Designing a minibinder against a Sphingomonas GAF domain protein

The target was a GAF domain-containing protein from Sphingomonas, and the sequence used may represent just one domain of it.

Target sequence: MIRSGALTLFQRQAFTPILEVIRNELNSDAAGITIIYEESAFIIAASGFPVGRYNRSDSFCAHAILQSEELMIVPDLREDDRFSSHSTVDRRDGFRFYAGMQLLDDDRMPLGALWVIDKHPRDSLSNAEIACLRRVSQAVTAMMRRHAAVTVE

The starting design, an 89-residue minibinder: MKKKIDFEKVEKKIEKIIELYKKGEIDKALDHFLDLMEEFIIATTTSSKKDALEFYYLLKDLAEELSDNEEIKNAAELLRLMFKKIEKR

Computed backbone of the complex, before any changes:
Amino acid sequence: MIRSGALTLFQRQAFTPILEVIRNELNSDAAGITIIYEESAFIIAASGFPVGRYNRSDSFCAHAILQSEELMIVPDLREDDRFSSHSTVDRRDGFRFYAGMQLLDDDRMPLGALWVIDKHPRDSLSNAEIACLRRVSQAVTAMMRRHAAVTVE
Amino acid sequence: MKKKIDFEKVEKKIEKIIELYKKGEIDKALDHFLDLMEEFIIATTTSSKKDALEFYYLLKDLAEELSDNEEIKNAAELLRLMFKKIEKR
């Protein structure tokens, strides 16, 4: 079983610049990569948000991996019954928008998500922004798979 | 403070990737390509703007040569984004 949250030093050095450009390209307040494993949500890399271990029950990404569609968009977290009482949402300067693109392994099993969040609601992402997230999520997953396979083997 | 890039070594890696790809050893070529992509992405923060741009153009040319592969297309999108980061430096 691939250990959730495991990342080589080189992958951390590479993933942070990737998330910086995603954050800028999507004009978002933060971007990150979350891996869901058991009862934990590991933010293994981020720009504009702290990395670390979080409870799965507190993760928007935990919901993103359960749906059949690879992209979860929440135009306004305050208006979504799943998230409106979440401590990062139900506060003065809380998050409003979430978009998460599933990170799919070779068996098309979602491991987690590449995500952006914003403190302003947004109706959706443009087709170009969605295509960007999809391609980057696939590139990142390929990078993670390569290092995970070496570690396991 | 800025790390220098050994472009002779980079070009030899590119030649190997192309060789493997032409032999039909696609998975091996992609593995080496992803290694080189990781080096490049790190270089966007650790190397001079000039060196990062030169590295970018070498990888851009390589990705265009291999462009019929979906994983290369995914990496090409990442290259495009990293170019924007380099330009802002």

The site was helical. The target's Ala14, Pro17, Ile18, Val21, Cys132, Val136, Ala139, Ala142 and Met143 offered nonpolar surface, with acidic Glu20 and Glu25 and basic Arg135, Arg145 and Arg146 alongside. The binder faced it with its second and fourth helices. Every structure here, and every gain, loss or lack of change, was a computational estimate rather than a measurement. Each variant carried replacements in the binder and was compared with the current lead, initially the starting design.

The first variant combined p.Asp31Glu in the second helix with p.Glu77Lys in the fourth. Asp31 had rested against target Arg146, and Glu77 against target Arg135. The pair was predicted to be strongly deleterious. Glu31 only grazed its arginine, and although Lys77 kept its contact, binder Glu70 lost its salt bridge to target Arg135. A positive charge beside that arginine may have been unwelcome.

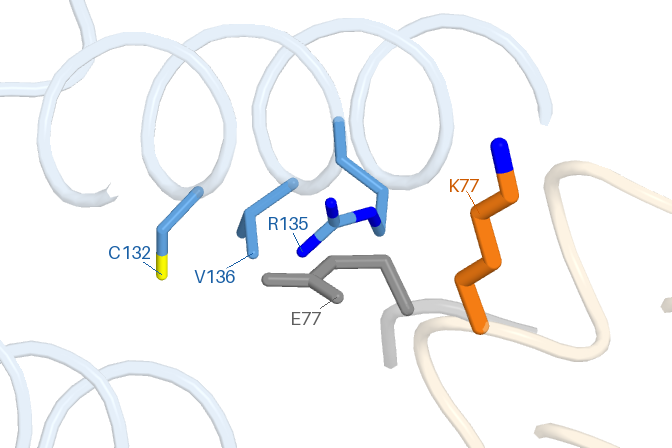
The p.Glu77Lys replacement near target Cys132, Arg135 and Val136, with the old side chain gray, the new one orange and target residues blue. Each close-up shows one of several predicted models, with close polar atoms joined by dashes; the discussion ignores those that don't recur across predictions.

Next came p.Glu38Gln with p.Lys73Val. Glu38, in the second helix, had lain against target Met143, with a salt bridge to Arg146 and a hydrogen bond to His147; Lys73, in the fourth, had brushed target Arg135. This variant underperformed in silico. Gln38 lay against target Phe10, Ala14 and Met143 without either polar link, and Val73 made no stable contact. Other binder acids paired with Arg146, apparently without making up the loss.

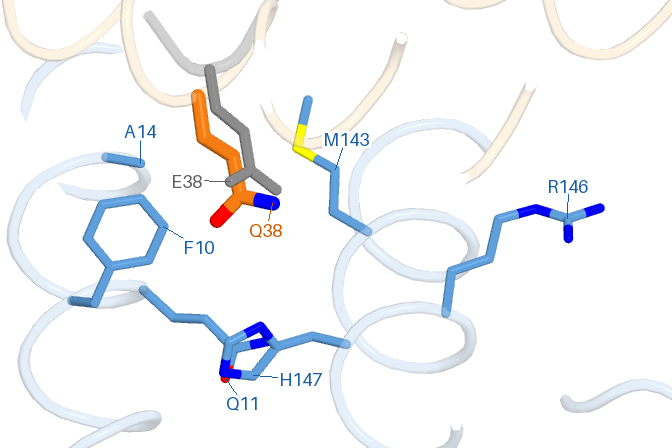
The p.Glu38Gln replacement with target Ala14, Met143, Arg146 and His147.

In p.Thr44Ile with p.Glu77Gln, the outgoing second-helix threonine had skimmed target Pro17, and the glutamate had leaned on target Arg135. Binding was predicted to diminish sharply. Ile44 found no lasting partner. Gln77 hydrogen-bonded to Arg135, but binder Glu70 again lost its salt bridge, suggesting that a neutral amide was a poor substitute for charge here.

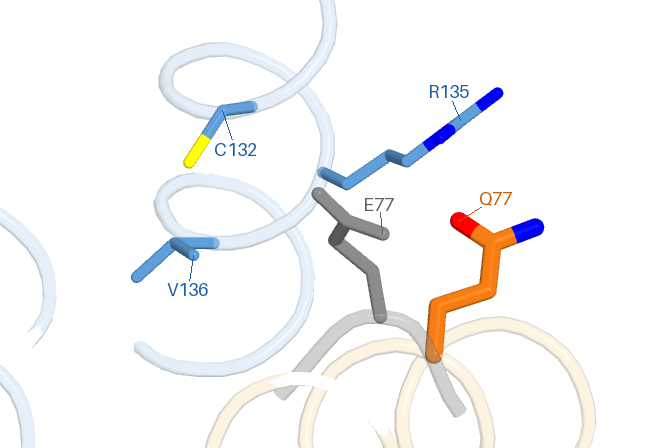
The p.Glu77Gln replacement beside target Cys132, Arg135 and Val136.

Two fourth-helix acids changed in p.Glu71Arg and p.Glu77Asp. Glu71 had formed a salt bridge with target Arg145, while Glu77 had touched target Arg135. The combination was expected to hurt badly. Asp77 gained a salt bridge to Arg135, but Arg71 put a positive charge close to Arg145. Repulsion there was a plausible cause, though the shorter side chain at 77 could also have contributed.

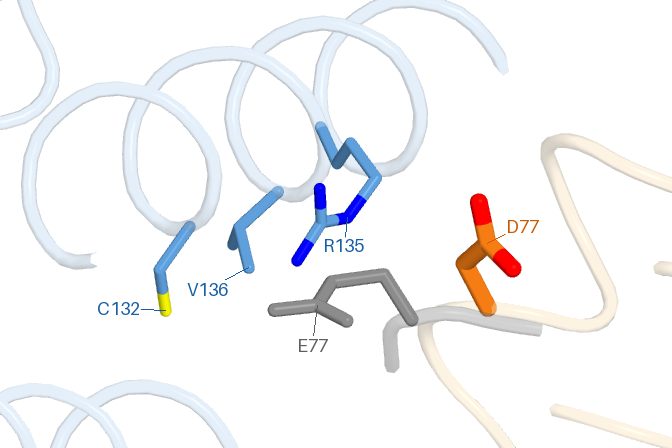
The p.Glu77Asp replacement beside target Cys132, Arg135 and Val136.

The variant with p.Leu34Glu and p.Asn74Arg altered both helices. Leu34 had sat on target Ala142, and Asn74 had hydrogen-bonded to target Arg135 and Gln138 while touching Ala139. It underperformed by a wide margin in silico. Glu34 lay against target Met143 and Arg146, and Arg74 kept only faint contact with Gln138. A long cation probably could not reproduce the compact amide's bonds, and a charge at 34 may have suited the nonpolar surface poorly.

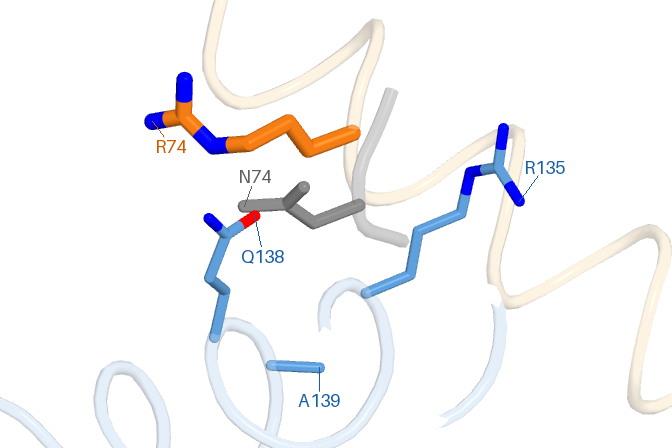
The p.Asn74Arg replacement with target Arg135, Gln138 and Ala139.

Then came the fourth-helix neighbours p.Leu81Val and p.Met82Phe. Leu81 had contacted target Val21, Glu25 and Cys132, and Met82 had covered target Pro17 and Val21. Together they were predicted to boost binding, and this variant became the current lead. Val81 no longer reached Cys132, while Phe82 added target Ile18 to the methionine's contacts. The broad ring may have covered this nonpolar patch better, although neither replacement was tested alone.

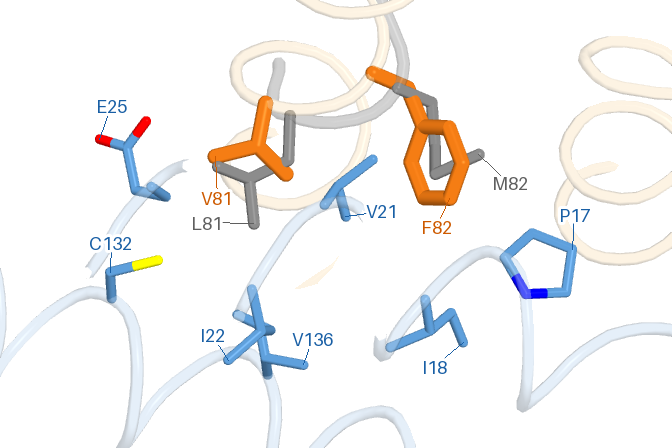
The p.Leu81Val and p.Met82Phe replacements with target Pro17, Ile18, Val21, Glu25 and Cys132.

On that background, p.Asp68Glu changed a loop residue with no stable target contact, and p.Phe82Met removed the ring from target Pro17, Ile18 and Val21. The result was predicted to be deleterious, so Phe82 stayed. Glu68 made no lasting contact either, and Met82 touched the same residues as the ring had. Any advantage of phenylalanine therefore seemed to lie in how closely it fitted them.

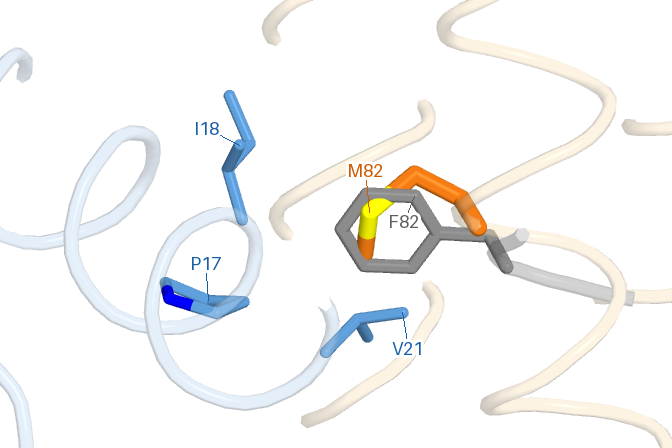
The p.Phe82Met replacement over target Pro17, Ile18 and Val21.

Another variant paired p.Thr45Asp with p.Val81Leu. Thr45, in the second helix, had touched target Pro17, and Val81 had touched target Val21 and Glu25. It outperformed the current lead in silico and took its place. Leu81 regained target Cys132, and binder Asn74 regained target Ala139. Asp45 sat near the like charge of target Glu20, which offered no obvious benefit, so the leucine's longer reach was the likelier explanation.

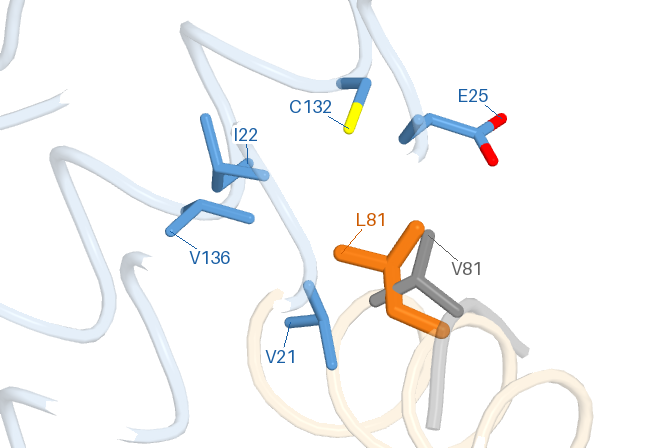
The p.Val81Leu replacement with target Val21, Glu25 and Cys132.

Both p.Leu34Met and p.Glu38Val lay in the second helix. In the current lead, Leu34 contacted target Ala142, Met143 and Arg146, while Glu38 touched target Ala14 and Met143 and hydrogen-bonded to His147. The changes were predicted to be neutral and were not kept. Met34 made only light contact, and Val38 lay against target Phe10, Ala14 and Met143. Nonpolar packing, along with a new salt bridge from binder Asp27 to target Arg146, may have offset the losses.

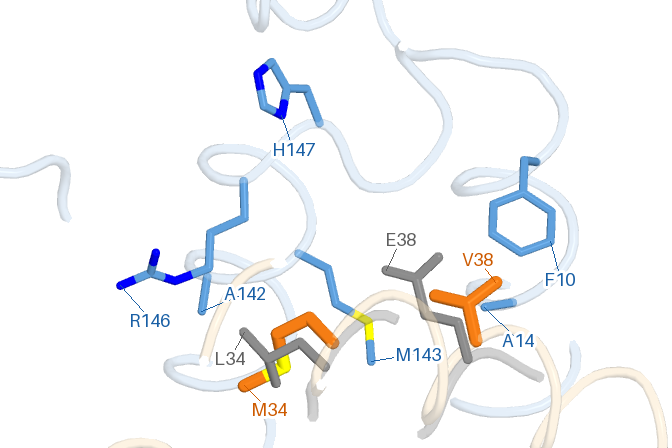
The p.Glu38Val and p.Leu34Met replacements with target Phe10, Ala14, Ala142, Met143, Arg146 and His147.

Near the end of the fourth helix came p.Leu81Phe and p.Lys85Gly. Leu81 had lain across target Val21, Glu25 and Cys132, and Lys85 had touched target Val21 and formed a salt bridge with Glu20. This pair was predicted to diminish binding greatly. Phe81 additionally reached target Ile18, Ile22 and Val136, but Gly85 lost the salt bridge, and binder Glu38 and Ile41 left target Ala14. The ring may have shifted the binder, and glycine tends to destabilize helices.

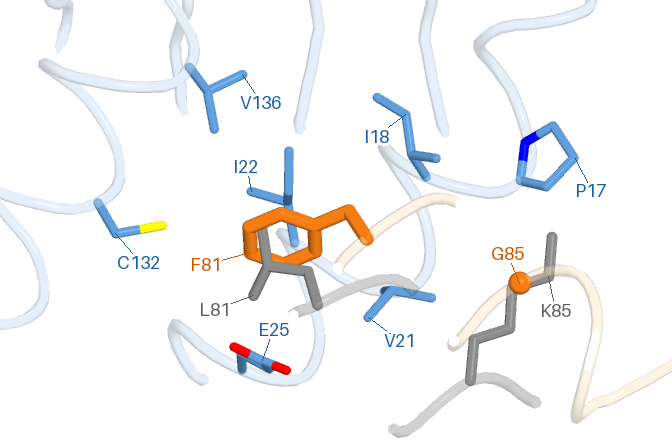
The p.Leu81Phe and p.Lys85Gly replacements with target Ile18, Val21, Ile22, Glu25, Cys132 and Val136.

Before p.Ile41Phe and p.Glu77Met, the second-helix isoleucine had nestled against target Ala14, Pro17 and Ile18, and the glutamate against target Cys132 and Arg135. The replacements were expected to hurt substantially. Phe41 retained only Ile18, and Met77 only Arg135. The ring probably fitted less well than the branched side chain, while methionine offered the arginine no countercharge.

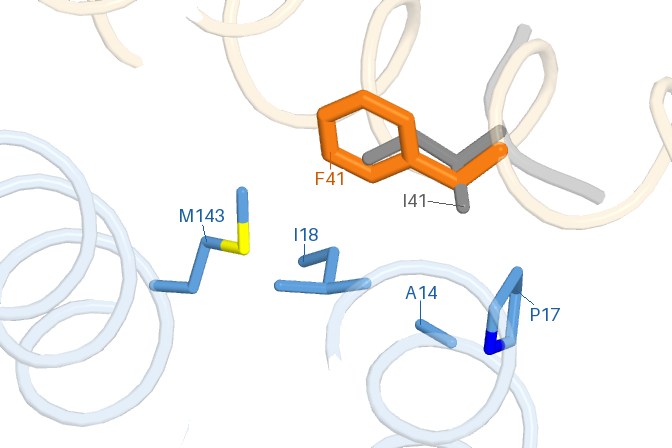
The p.Ile41Phe replacement with target Ala14, Pro17, Ile18 and Met143.

A further variant joined p.Arg80Lys to p.Leu81Trp in the fourth helix. Arg80 had made a salt bridge with target Glu25, which Leu81 also touched along with Val21 and Cys132. In silico, it severely underperformed. Lys80 lost steady contact, Trp81 extended to target Arg135, and binder Glu70 and Asn74 lost polar links to target Arg135 and Gln138, respectively. The bulky indole may have disturbed that network.

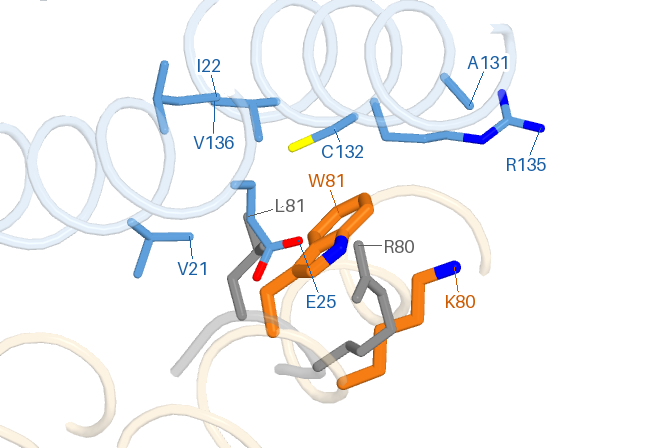
The p.Leu81Trp and p.Arg80Lys replacements with target Val21, Glu25, Cys132 and Arg135.

The replacement p.Leu81Val returned, now with p.Lys84Glu. Leu81 had its usual contacts with target Val21, Glu25 and Cys132, and Lys84, a helical turn along, had a salt bridge to that same Glu25. These were predicted to be deleterious. Val81 fell short of Cys132, and Glu84 faced Glu25 with a like charge. Both lost packing and repulsion could have played a part.

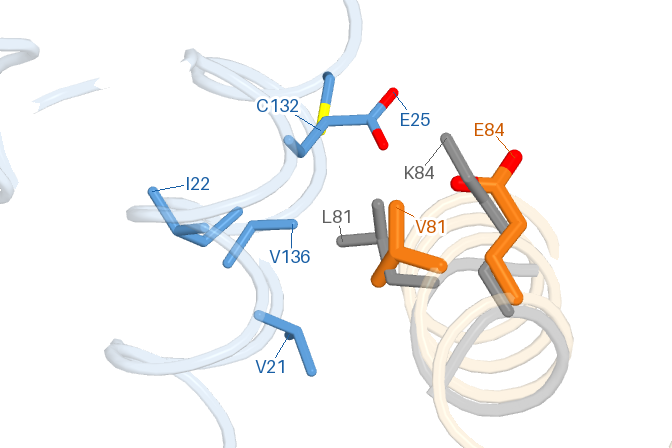
The p.Leu81Val and p.Lys84Glu replacements with target Val21, Glu25 and Cys132.

With p.Glu77Lys and p.Lys84Arg, the outgoing glutamate had touched target Cys132 and Arg135, and the outgoing lysine had paired with target Glu25. Binding was predicted to diminish steeply. Arg84 preserved the salt bridge, whereas Lys77 touched only Arg135, which lost its links to binder Glu70 and Asn74. That pointed toward the charge reversal at 77 as the likelier cause.

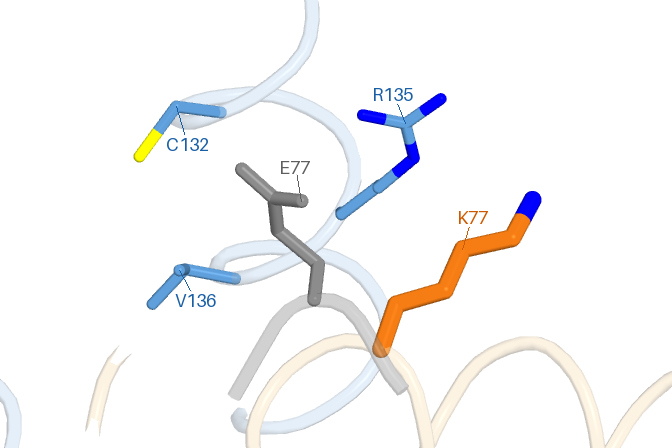
The p.Glu77Lys replacement near target Cys132, Arg135 and Val136.

The second-helix replacements p.Asp27Ser and p.Asp31Ser removed acids near target Arg146, which Asp27 had grazed and Asp31 had held in a salt bridge. The effect was predicted to be neutral, and the current lead stood. Ser27 made no stable contact, but Ser31 touched the arginine and hydrogen-bonded to it, perhaps an adequate substitute.

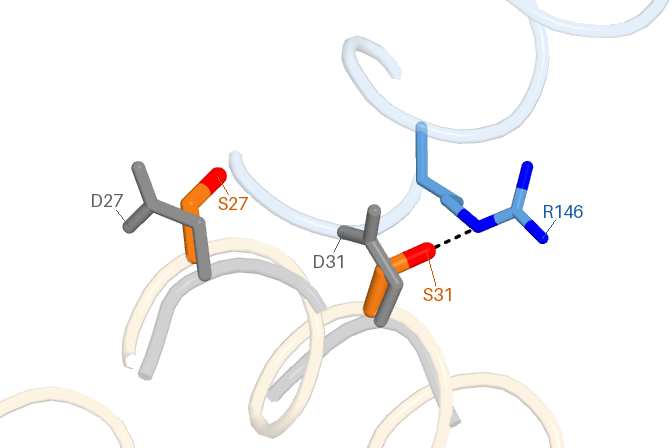
The p.Asp31Ser and p.Asp27Ser replacements with target Arg146.

The best design overall differed from the start by p.Thr45Asp and p.Met82Phe. It outperformed the starting design in silico, and its interface was predicted with confidence.

Final sequence: MKKKIDFEKVEKKIEKIIELYKKGEIDKALDHFLDLMEEFIIATDTSSKKDALEFYYLLKDLAEELSDNEEIKNAAELLRLFFKKIEKR

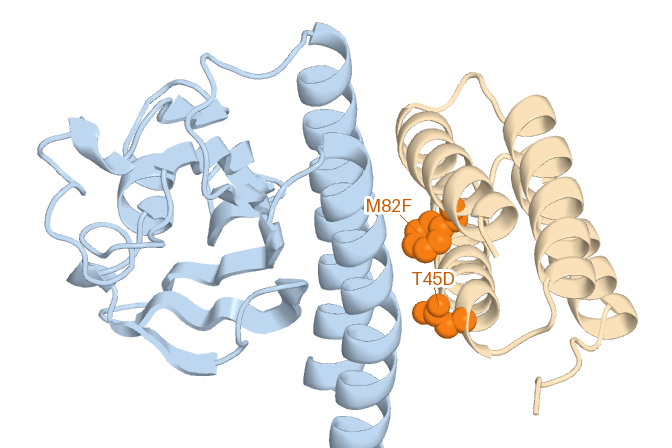
The final complex, with the target pale blue, the binder pale orange and side chains that differ from the start as orange spheres.

Since replacements always came in pairs, preferences at single positions remained inferences. The predictions favored a nonpolar centre, with binder Ile41 and Leu78 against target Ile18, Phe82 over target Pro17, Ile18 and Val21, and Leu81 reaching target Cys132. Around it they favored complementary polar groups: binder Glu70, Glu71, Asn74 and Glu77 toward target Arg135, Gln138 and Arg145, and binder Arg80, Lys84 and Lys85 toward target Glu25 and Glu20. Binder positions 27, 31, 34 and 38 tolerated some changes, and Asp45 was retained without a clear rationale. The predictions argued against aromatic rings at binder positions 41 and 81, positive charges at 71, 74 and 77, an acid at 84 and glycine at 85, and every variant that gave up Glu77 fared far worse.